Biochemist: The target is GrpB family protein, from Bacillales, and the sequence shown may be one domain of it: MRKVDVEPWTTEWVMKYEAEAAMLRSIFTDQLLGIHHIGSTSVSAIGYAKPIIDILLLVRQIQDVPLYYESLRLAGYEPRGENGIAGREYFVKGHDQRTHHLHVYEPSHLQAVQHLLFRDYLIHHPLNARQYGELKRQLAALYPSDPAAYQQAKADHCQSIMNNAQQWKDMNPGG
The starting binder is a nanobody, numbered here straight along its chain: EVQLVESGGGVVQPGGSLRLSCVASRIDYSLKNAAWYRQTPGNQRDWLATILKTGYDVYADSVKGRFTVSRDNAKNTVYLQMNSLRPEDTALYYCRDLDKQYWGQGTLVTVSS

The predicted pose of the binder on its target:
């Protein structure tokens, strides 16, 4: 049974992302079009997160990702297929002591860009990021041994953040 | 039917700049989420950048820092600003509508020394 532990944000998570990204670049080689640190460990203002490094990886052809399954398994990744999002290849590392989540998409997949928009919104709204981090602390205390209940309990808040992120960009176009 | 129309291609020396434009052929079609691709002979189209209707943008590692995608919603136009051009940037450049998956016919960029 996986535990729900949140920890204070630490620069160690950035270093873990960078090390993992370097290894993933060596696996995907010319299939890789971009790789990004996403999720709560990528946003220091959140302040607290499960110590799980979420990685977004953009590839040329999603249908070719299974060619890399053996290399990814040797690196400790377990393929989970689409896992609820059509056009994604999802991987987990660390079994019950989860260390990394890998999300692979083609760049044309709008969910890939939404991961980045979510991150960037929270980077630019540190009070909202702190509120999200505090919610996660509260939910981890309520569901310390139930990752599914933890994820479900925060789902509406995550959707609210995403809705605000879309509105933020509508009112404040980049560039 | 709707087609995307790219323009702004041409011949430029290494180190130069070009700005490409993409519009929909029908004035009543709103170009929303869009992406730029390029293709060299004998190769697949390579993704370069995506821009959402809101202006949020994402870039391929190969062009980050040199290329900028932007939009002008009043003109229903998406742009690709290409700076510090290199001979390997020579390609046919395509715009793609990510909502309906329409493509344009491409505009040629040639970077020659």
């Amino acid at each position: 049974m996986r535990k729900v532990d949140v920890e204070p944000w630490t620069t160690e998570w950035v270093m873990k992302y960078e090390a993992e990204a370097a290894m993933l670049r060596s696996i995907f080689t010319d299939q890789l079009l971009g790789i990004h640190h996403i999720g709560s460990t990528s946003v220091s203002a959140i302040g607290y997160a499960k110590p799980i490094i979420d990685i977004l990886l953009l590839v040329r052809q999603i249908q070719d990702v299974p060619l890399y399954y053996e290399s990814l398994r040797l690196a400790g990744y377990e393929p989970r297929g689409e896992n609820g999002i059509a056009g994604r290849e999802y991987f987990v590392k660390g079994h019950d002591q989860r260390t990394h989540h890998l999300h692979v998409y083609e760049p044309s997949h709008l969910q890939a860009v939404q991961h980045l928009l979510f991150r960037d919104y929270l980077i630019h709204h540190p009070l909202n990021a702190r509120q999200y981090g505090e919610l996660k602390r509260q939910l981890a205390a309520l569901y310390p041994s139930d990752p599914a209940a933890y994820q479900q309990a925060k789902a509406d808040h995550c959707q609210s953040i995403m809705n605000n992120a879309q509105q933020w960009k509508d009112m404040n176009p980049g560039g | 039917e709707v087609q995307l129309v790219e323009s702004g291609g041409g011949v430029v020396q290494p180190g130069g700049s070009l700005r490409l434009s993409c519009v929909a052929s029908r004035i009543d079609y709103s170009l929303k989420n869009a992406a730029w691709y390029r293709q060299t002979p004998g190769n697949q189209r390579d993704w370069l950048a995506t821009i959402l209707k809101t202006g949020y943008d994402v870039y391929a590692d190969s062009v980050k820092g040199r290329f900028t995608v932007s939009r002008d919603n009043a003109k229903n136009t998406v742009y690709l600003q290409m700076n510090s051009l290199r001979p390997e940037d020579t390609a046919l450049y395509y715009c793609r509508d990510l909502d309906k998956q329409y493509w344009g016919q491409g505009t040629l960029v040639t970077v020659s020394s």
Everything said here about structure and binding was computed, not measured. Say we engineer V58->I + L98->Y into the binder, one swap in CDR2 and one in CDR3. Gain, loss, or no real change in binding?

Structural biologist: A predicted gain, and a plain one, so this design becomes the parent. In CDR2, I58 packs on target L116 just as V58 did. In CDR3, L98 packed on target S108 and L110; Y98 keeps S108, gives up L110, and adds side-chain H-bonds to the backbone of S108 and H109. Binder N33 also loses its contact with L110. The new polar contacts probably outweigh the lost greasy ones, but the two swaps came together, so neither can claim the gain.

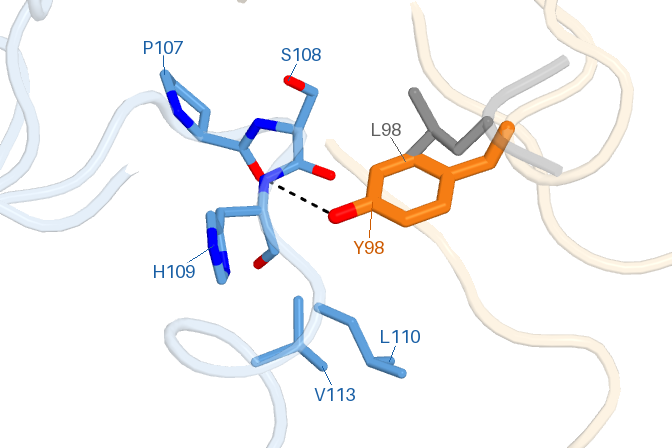
Close-up of L98->Y on the binder, with the old side chain in gray, the new one in orange, and target residues P107, S108, H109, L110 and V113 in blue. Each close-up shows one of several predicted models, with close polar atoms joined by dashes; the text follows the consensus of the predictions, so the two can differ.

Biochemist: With respect to the target, does the Y56->N + R96->H variant bind more tightly than the parent? The first swap is in CDR2, the second in CDR3.

Structural biologist: No; binding is predicted to be much weaker, and the parent stays. Y56 does a lot in the parent: it packs on target V113, L116, L117 and D120, and its side chain H-bonds to D120 and to the backbone of L116 and L117. R96 only grazes S108. With both swaps, the model no longer settles on a way to dock. Asparagine is small and not aromatic, so it likely can't cover the surface that tyrosine covers, though H96 may share the blame.

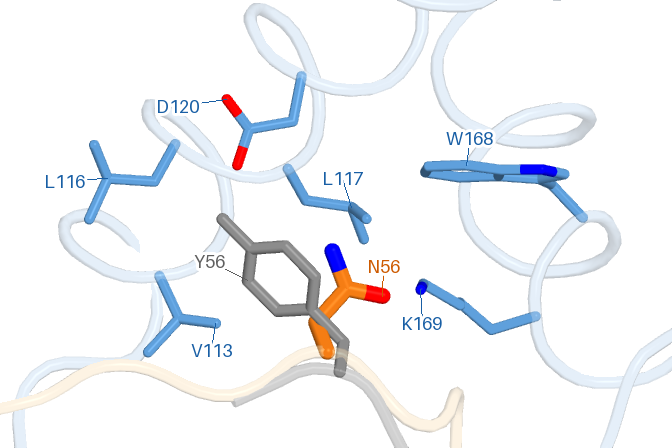
Close-up of Y56->N, the variant laid onto the earlier design's pose, with target residues V113, L116, L117, D120, W168 and K169.

Biochemist: Comment on whether L52->Y + G55->N, both in CDR2, favours or disfavours binding to the target.

Structural biologist: It is predicted to disfavour binding, by a large margin, so the parent is kept. L52 packs on target V113, while G55 has no lasting contact with the target. The variant has no dependable predicted pose, so there are no new contacts to read. Tyrosine is much bulkier than leucine and may not fit against V113, but N55 also adds a side chain where there was none, and the two effects can't be separated.

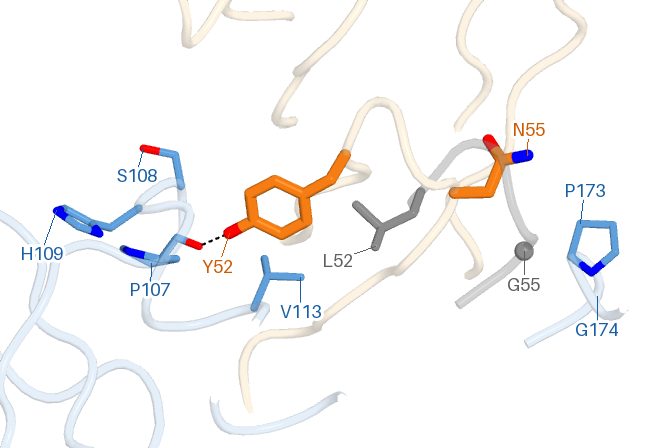
Close-up of L52->Y and G55->N, with target residues P107, S108, H109, V113, P173 and G174.

Biochemist: Say we engineer K53->M + Y56->L into CDR2 of the parent. Gain, loss, or no real change?

Structural biologist: Loss, and a large one by prediction; the parent stands. K53 makes no steady contact with the target, so the contacts offer no reason for M53 to matter. Y56 is the busy residue, with its packing along V113 to D120 and its H-bonds. Leucine is greasy but has neither an aromatic ring nor a hydroxyl, so it can't make those H-bonds. That is the likelier source of the trouble, though the pair was never split.

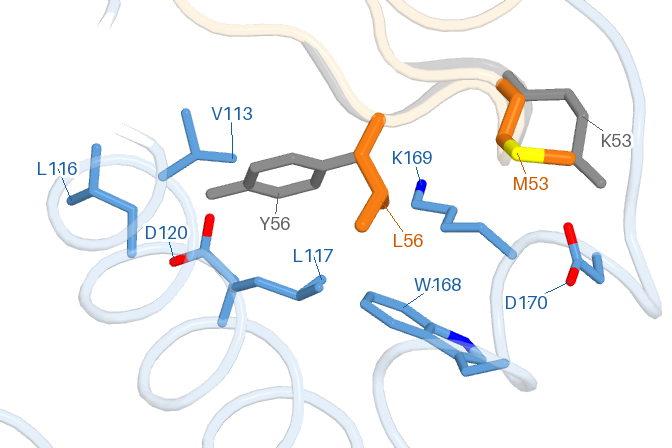
Close-up of Y56->L and K53->M, the variant laid onto the earlier design's pose, with target residues V113, L116, L117, D120, W168, K169 and D170.

Biochemist: With respect to the target, does the T54->D + I58->D variant, again in CDR2, bind more tightly than the parent?

Structural biologist: No; it is predicted to bind far more weakly, and the parent carries on. T54 packs on target K169, so an acid there might look attractive on charge alone. I58, though, packs on target L116, and a charged aspartate is a poor partner for a leucine. That mismatch is my best inference for why the predicted docking falls apart, but the result doesn't show what D54 would do alone.

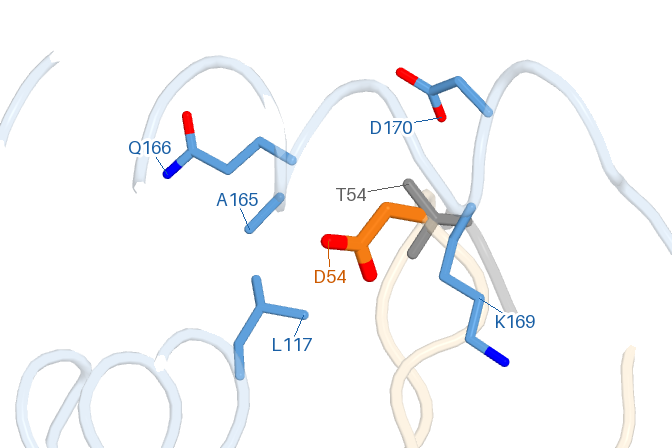
Close-up of T54->D, the variant laid onto the earlier design's pose, with target residues L117, A165, Q166, K169 and D170.

Biochemist: Comment on whether Y56->W + I58->L in CDR2 favours or disfavours binding.

Structural biologist: It disfavours binding, strongly, according to the predictions, and the parent is unchanged. Tryptophan keeps an aromatic ring at position 56 but is larger and lacks tyrosine's hydroxyl, which may cost the H-bonds to D120 and to the backbone of L116 and L117. L58 is as greasy as I58, which sat on L116, and differs only in shape. The variant's pose is too uncertain to say which swap hurts more.

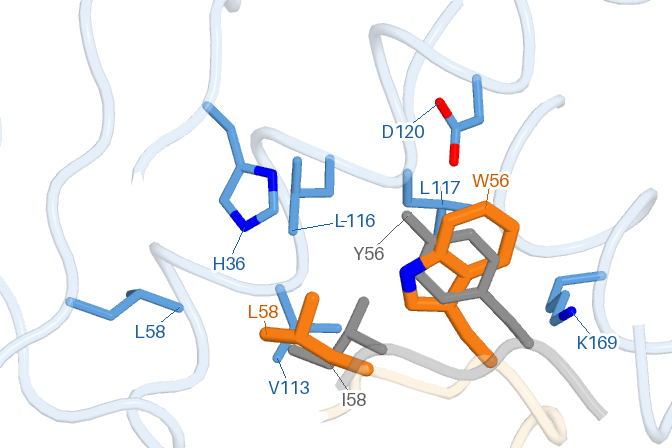
Close-up of Y56->W and I58->L, with target residues H36, L58, V113, L116, L117, D120 and K169.

Biochemist: Say we engineer T54->I + Q101->G into the parent, one in CDR2 and one in CDR3. Gain, loss, or no real change?

Structural biologist: Gain, a plain one by prediction, and this design becomes the parent. T54 packed on target K169; I54 packs on target Q166 instead. Position 101 has no steady target contact before or after. Isoleucine is larger and greasier than threonine and may bury more surface here. The contacts point to position 54, but they can't rule out a contribution from G101.

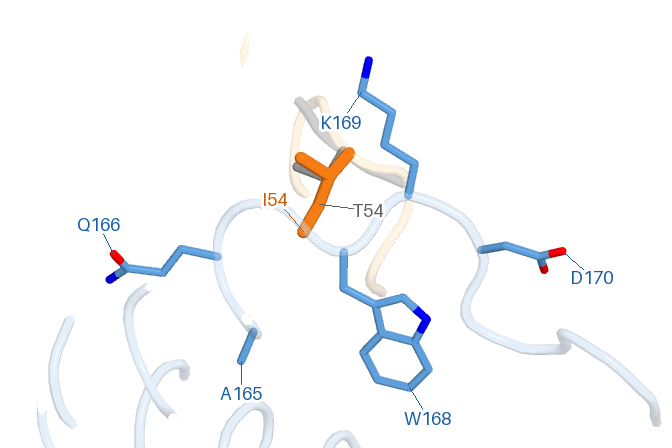
Close-up of T54->I, with target residues A165, Q166, W168, K169 and D170.

Biochemist: With respect to the target, does the D57->L + D99->E variant bind more tightly than the parent? D57 is in CDR2, D99 in CDR3.

Structural biologist: No; binding is predicted to be much weaker, so the parent remains. The contacts don't explain it: neither aspartate holds steadily to the target, and the variant gives no pose worth reading. L57 removes a negative charge, while E99 keeps the charge on a longer side chain. Either could act indirectly.

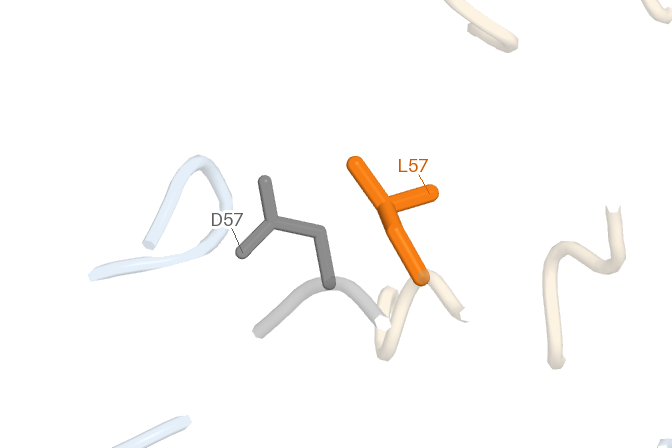
Close-up of D57->L, where no target residue is close enough to be drawn.

Biochemist: Comment on whether D57->L + Y59->Q + Y98->I favours or disfavours binding. The first two are in CDR2, the third in CDR3.

Structural biologist: It favours binding, with a plain predicted gain, and becomes the parent. Y98 H-bonded to the backbone of target S108 and H109 and packed on S108, L110 and V113; I98 packs on S108 and L110 only. Positions 57 and 59 touch nothing steadily, before or after. But the whole binder shifts. Framework Y37 now H-bonds to S108, and T50 in CDR2 packs on V113 and H-bonds to the backbone of P107. In exchange, W47 leaves target L33 and L58, and D61 loses its backbone H-bond to L33. The smaller, greasy I98 may permit this shift, but three swaps share the credit. L57 is evidently tolerated in this company.

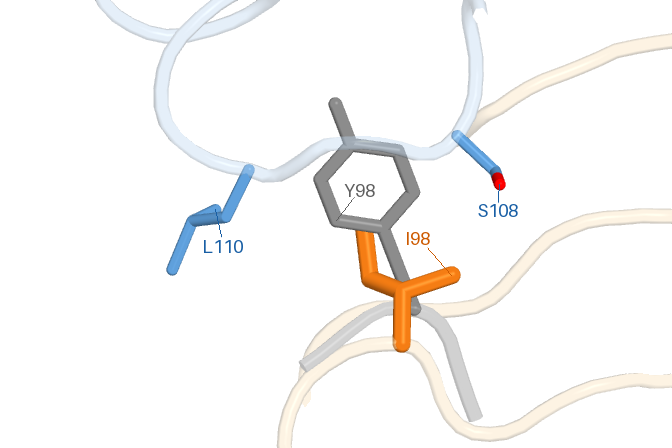
Close-up of Y98->I, the old binder laid onto the new pose, with target residues S108 and L110.

Biochemist: Say we engineer N33->K + R96->K into the parent, in CDR1 and CDR3. Gain, loss, or no real change?

Structural biologist: Loss, and a large one by prediction; the parent holds. In the shifted pose R96 H-bonds to target S108, and K96 has no steady contact. Position 33 just brushes L110 either way. Elsewhere, T50 loses both P107 and V113, and I54 loses L117, while W47 returns to target L33 and L58 and D61 regains its backbone H-bond to L33. Lysine keeps arginine's positive charge, so charge alone seems not to be enough at 96, though K33 adds a charge of its own.

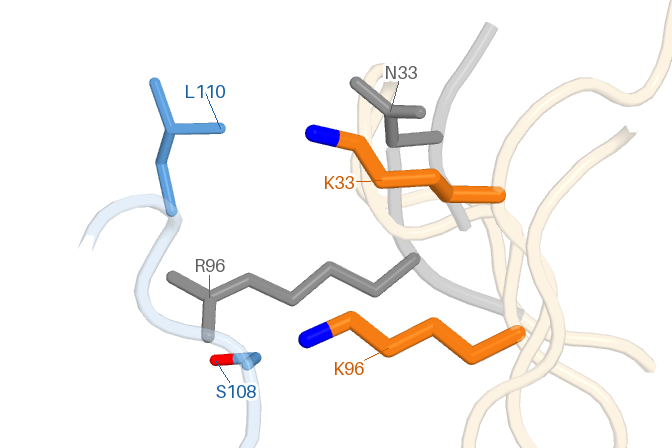
Close-up of N33->K and R96->K, with target residues S108 and L110.

Biochemist: With respect to the target, does the I54->N + Y56->M variant, both swaps in CDR2, bind more tightly than the parent?

Structural biologist: No; it is predicted to be far weaker, and the parent stays. I54 now packs on target L117 and Q166. Y56 still packs on V113, L116, L117 and D120, with H-bonds to D120 and the backbone of L116. The variant has no trustworthy pose. Asparagine is polar where isoleucine met L117, and methionine lacks tyrosine's ring and hydroxyl, so both swaps plausibly hurt.

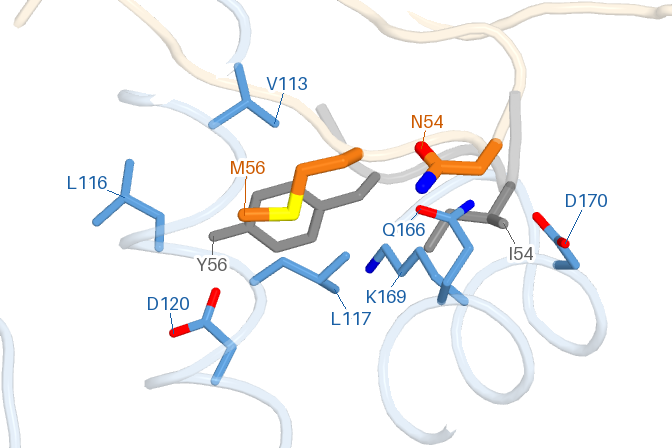
Close-up of Y56->M and I54->N, with target residues V113, L116, L117, D120, Q166, K169 and D170.

Biochemist: Comment on whether L52->M + I54->T + Y56->M, all in CDR2, favours or disfavours binding.

Structural biologist: It disfavours binding, heavily, in the predictions, so the parent is kept. L52 packs on target V113, I54 on L117 and Q166, and Y56 on its usual stretch of the helix; none of these contacts can be traced in the variant. T54 served in an earlier parent, so it is less likely to be the whole problem. Losing the ring and hydroxyl at 56 is a more natural suspect, with M52 unresolved.

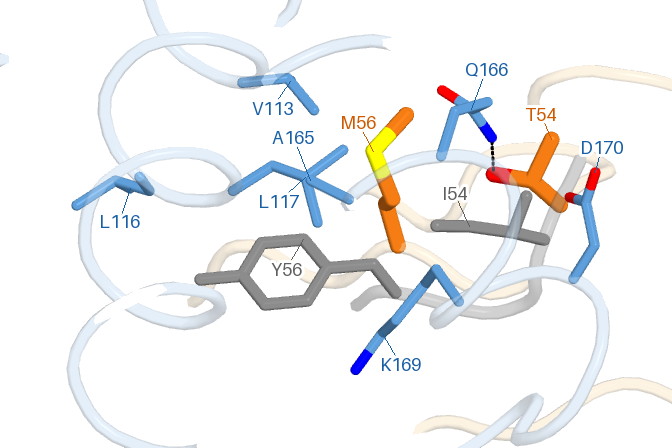
Close-up of Y56->M and I54->T, with target residues V113, L116, L117, A165, Q166, K169 and D170.

Biochemist: Say we engineer L52->H + Y56->W + R96->K into the parent, two in CDR2 and one in CDR3. Gain, loss, or no real change?

Structural biologist: Loss, again a large one as modelled, and the parent stands. Three working residues change at once: L52 against target V113, Y56 against V113 through D120, and R96 with its H-bond to S108. Histidine is more polar than leucine, so it probably suits V113 less well. With no settled pose for the variant, the damage can't be divided among the three.

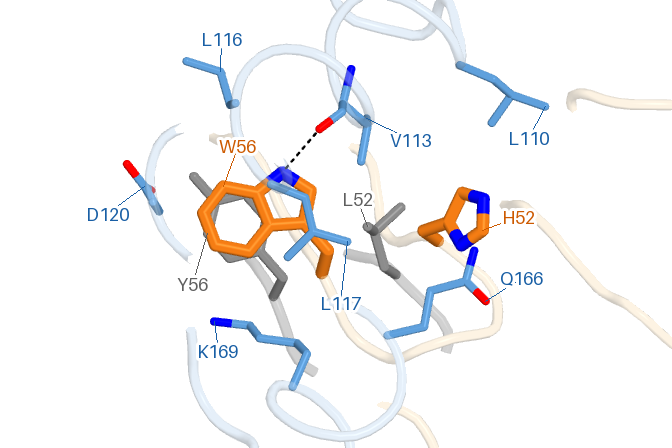
Close-up of Y56->W and L52->H, with target residues L110, V113, L116, L117, D120, Q166 and K169.

Biochemist: With respect to the target, does the L52->F + I54->L + D99->Y variant bind more tightly than the parent? The first two are in CDR2, the last in CDR3.

Structural biologist: No; binding is predicted to be much weaker, and the parent is retained. F52 and L54 are both greasy, like the residues they replace, so greasiness alone doesn't rescue the design. Phenylalanine is bulkier than leucine and may crowd V113. D99 only skims target L110, and Y99 is far larger and uncharged. The model finds no firm pose, so the culprit stays open.

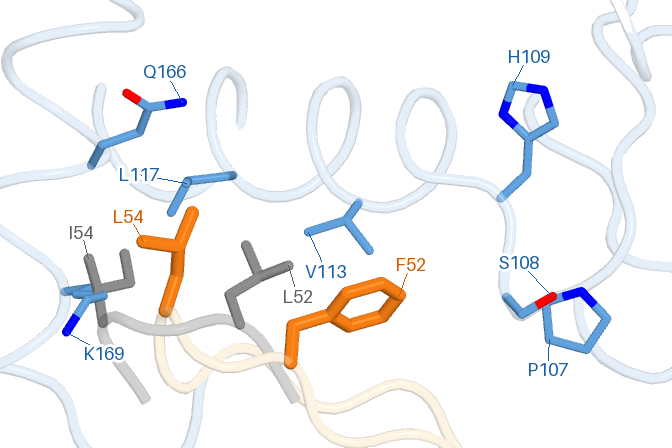
Close-up of I54->L and L52->F, with target residues P107, S108, H109, V113, L117, Q166 and K169.

Biochemist: Comment on whether N33->I + I58->L, in CDR1 and CDR2, favours or disfavours binding.

Structural biologist: It is predicted to disfavour binding by a wide margin, and the parent stays. I58 packs on target V113 and L116; L58 keeps L116 but trades V113 for the target's own L58. I33 touches L110 as lightly as N33 did. Around them, Y37 loses its H-bond to S108, T50 loses P107 and V113, and W47 goes back to target L33. Leucine's different shape may favour that other arrangement, though I33 could contribute.

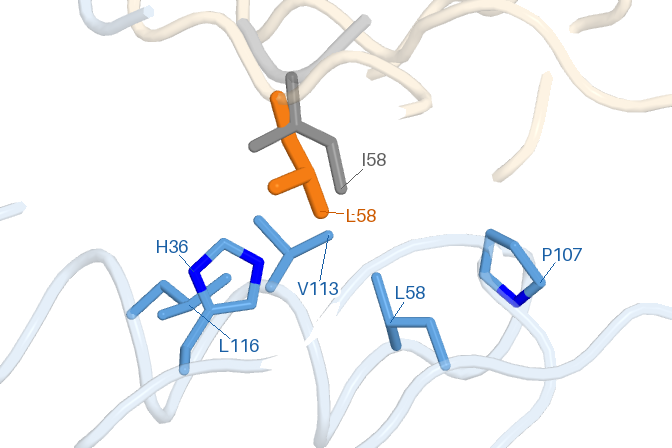
Close-up of I58->L, with target residues H36, L58, P107, V113 and L116.

Biochemist: Say we engineer T50->V + I98->V into the parent, in CDR2 and CDR3. Gain, loss, or no real change?

Structural biologist: Loss, a plain one by prediction, so the parent remains. T50 packs on target V113 and H-bonds to the backbone of P107. V50 keeps the packing but has no hydroxyl, and the H-bond goes. V98 still packs on S108 and L110, though it is slightly smaller than isoleucine. The missing H-bond is the clearest visible cost, but V98 may add to it.

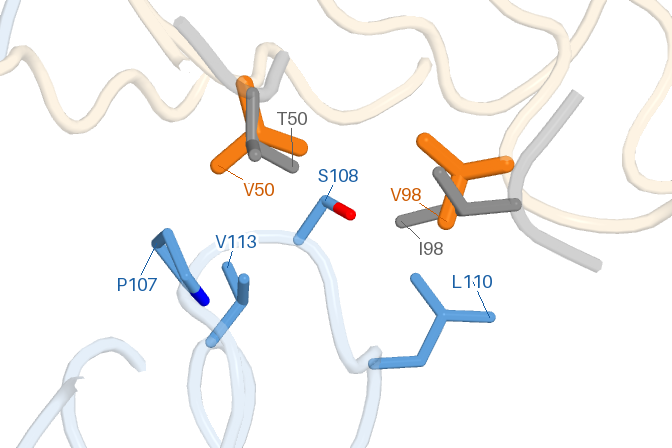
Close-up of T50->V and I98->V, with target residues P107, S108, L110 and V113.

Biochemist: With respect to the target, does the I54->P + I58->L variant, both in CDR2, bind more tightly than the parent?

Structural biologist: No; it is predicted to bind far more weakly, and the parent is not replaced. P54 keeps Q166 and picks up K169 and D170, but loses L117. L58 keeps L116 and loses V113. Y56 gains packing on K169 yet drops its H-bond to the backbone of L116. The new contacts near charged residues apparently don't make up for the lost greasy ones, and the two swaps can't be told apart.

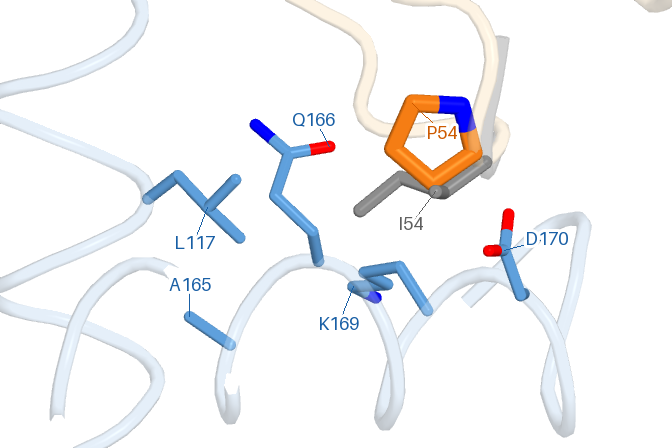
Close-up of I54->P, with target residues L117, A165, Q166, K169 and D170.

Biochemist: Which design is best overall, then?

Structural biologist: The one that brought in D57->L + Y59->Q + Y98->I, on top of V58->I, T54->I and Q101->G. It is predicted to be far better than the start, with a confident modelled interface. Its sequence: EVQLVESGGGVVQPGGSLRLSCVASRIDYSLKNAAWYRQTPGNQRDWLATILKIGYLIQADSVKGRFTVSRDNAKNTVYLQMNSLRPEDTALYYCRDIDKGYWGQGTLVTVSS

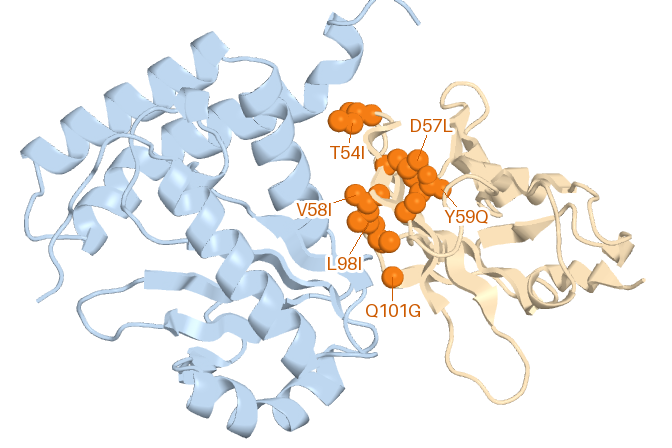
The whole final complex, with the target in pale blue, the binder in pale orange, and the side chains that differ from the start as orange spheres.

Biochemist: So what does this target want from a binder?

Structural biologist: The predictions favor a greasy CDR2 face with a few well-placed polar groups, set against the target helix from L110 to D120. Keep tyrosine at 56: every design with N, L, W or M there fares far worse, always alongside other swaps. It seems to need both ring and hydroxyl. Keep leucine at 52 against V113, since Y, M, H and F all appear only in failing combinations.

At 58, prefer isoleucine: leucine sits in three losing designs and aspartate in one, each with a partner. At 54, isoleucine came in with a gain, while D, N, T, L and P all came in with losses, so a greasy residue of the right shape looks best. At 50, threonine offers both packing and an H-bond to the P107 backbone.

In CDR3, arginine at 96 reaches S108, and neither lysine nor histidine has worked in its place. Position 98 is more forgiving: tyrosine and then isoleucine each arrived with a gain, so its best residue seems to depend on the pose. D46, in the framework, keeps a salt bridge with target R60 and was never varied, so leave it alone.

Avoid acids facing L116, extra bulk against V113, and changes at 99, where both attempts sit in failing designs for reasons the contacts don't show. Most swaps came in groups, so single swaps at 52, 56 and 58 would be the most informative next comparison.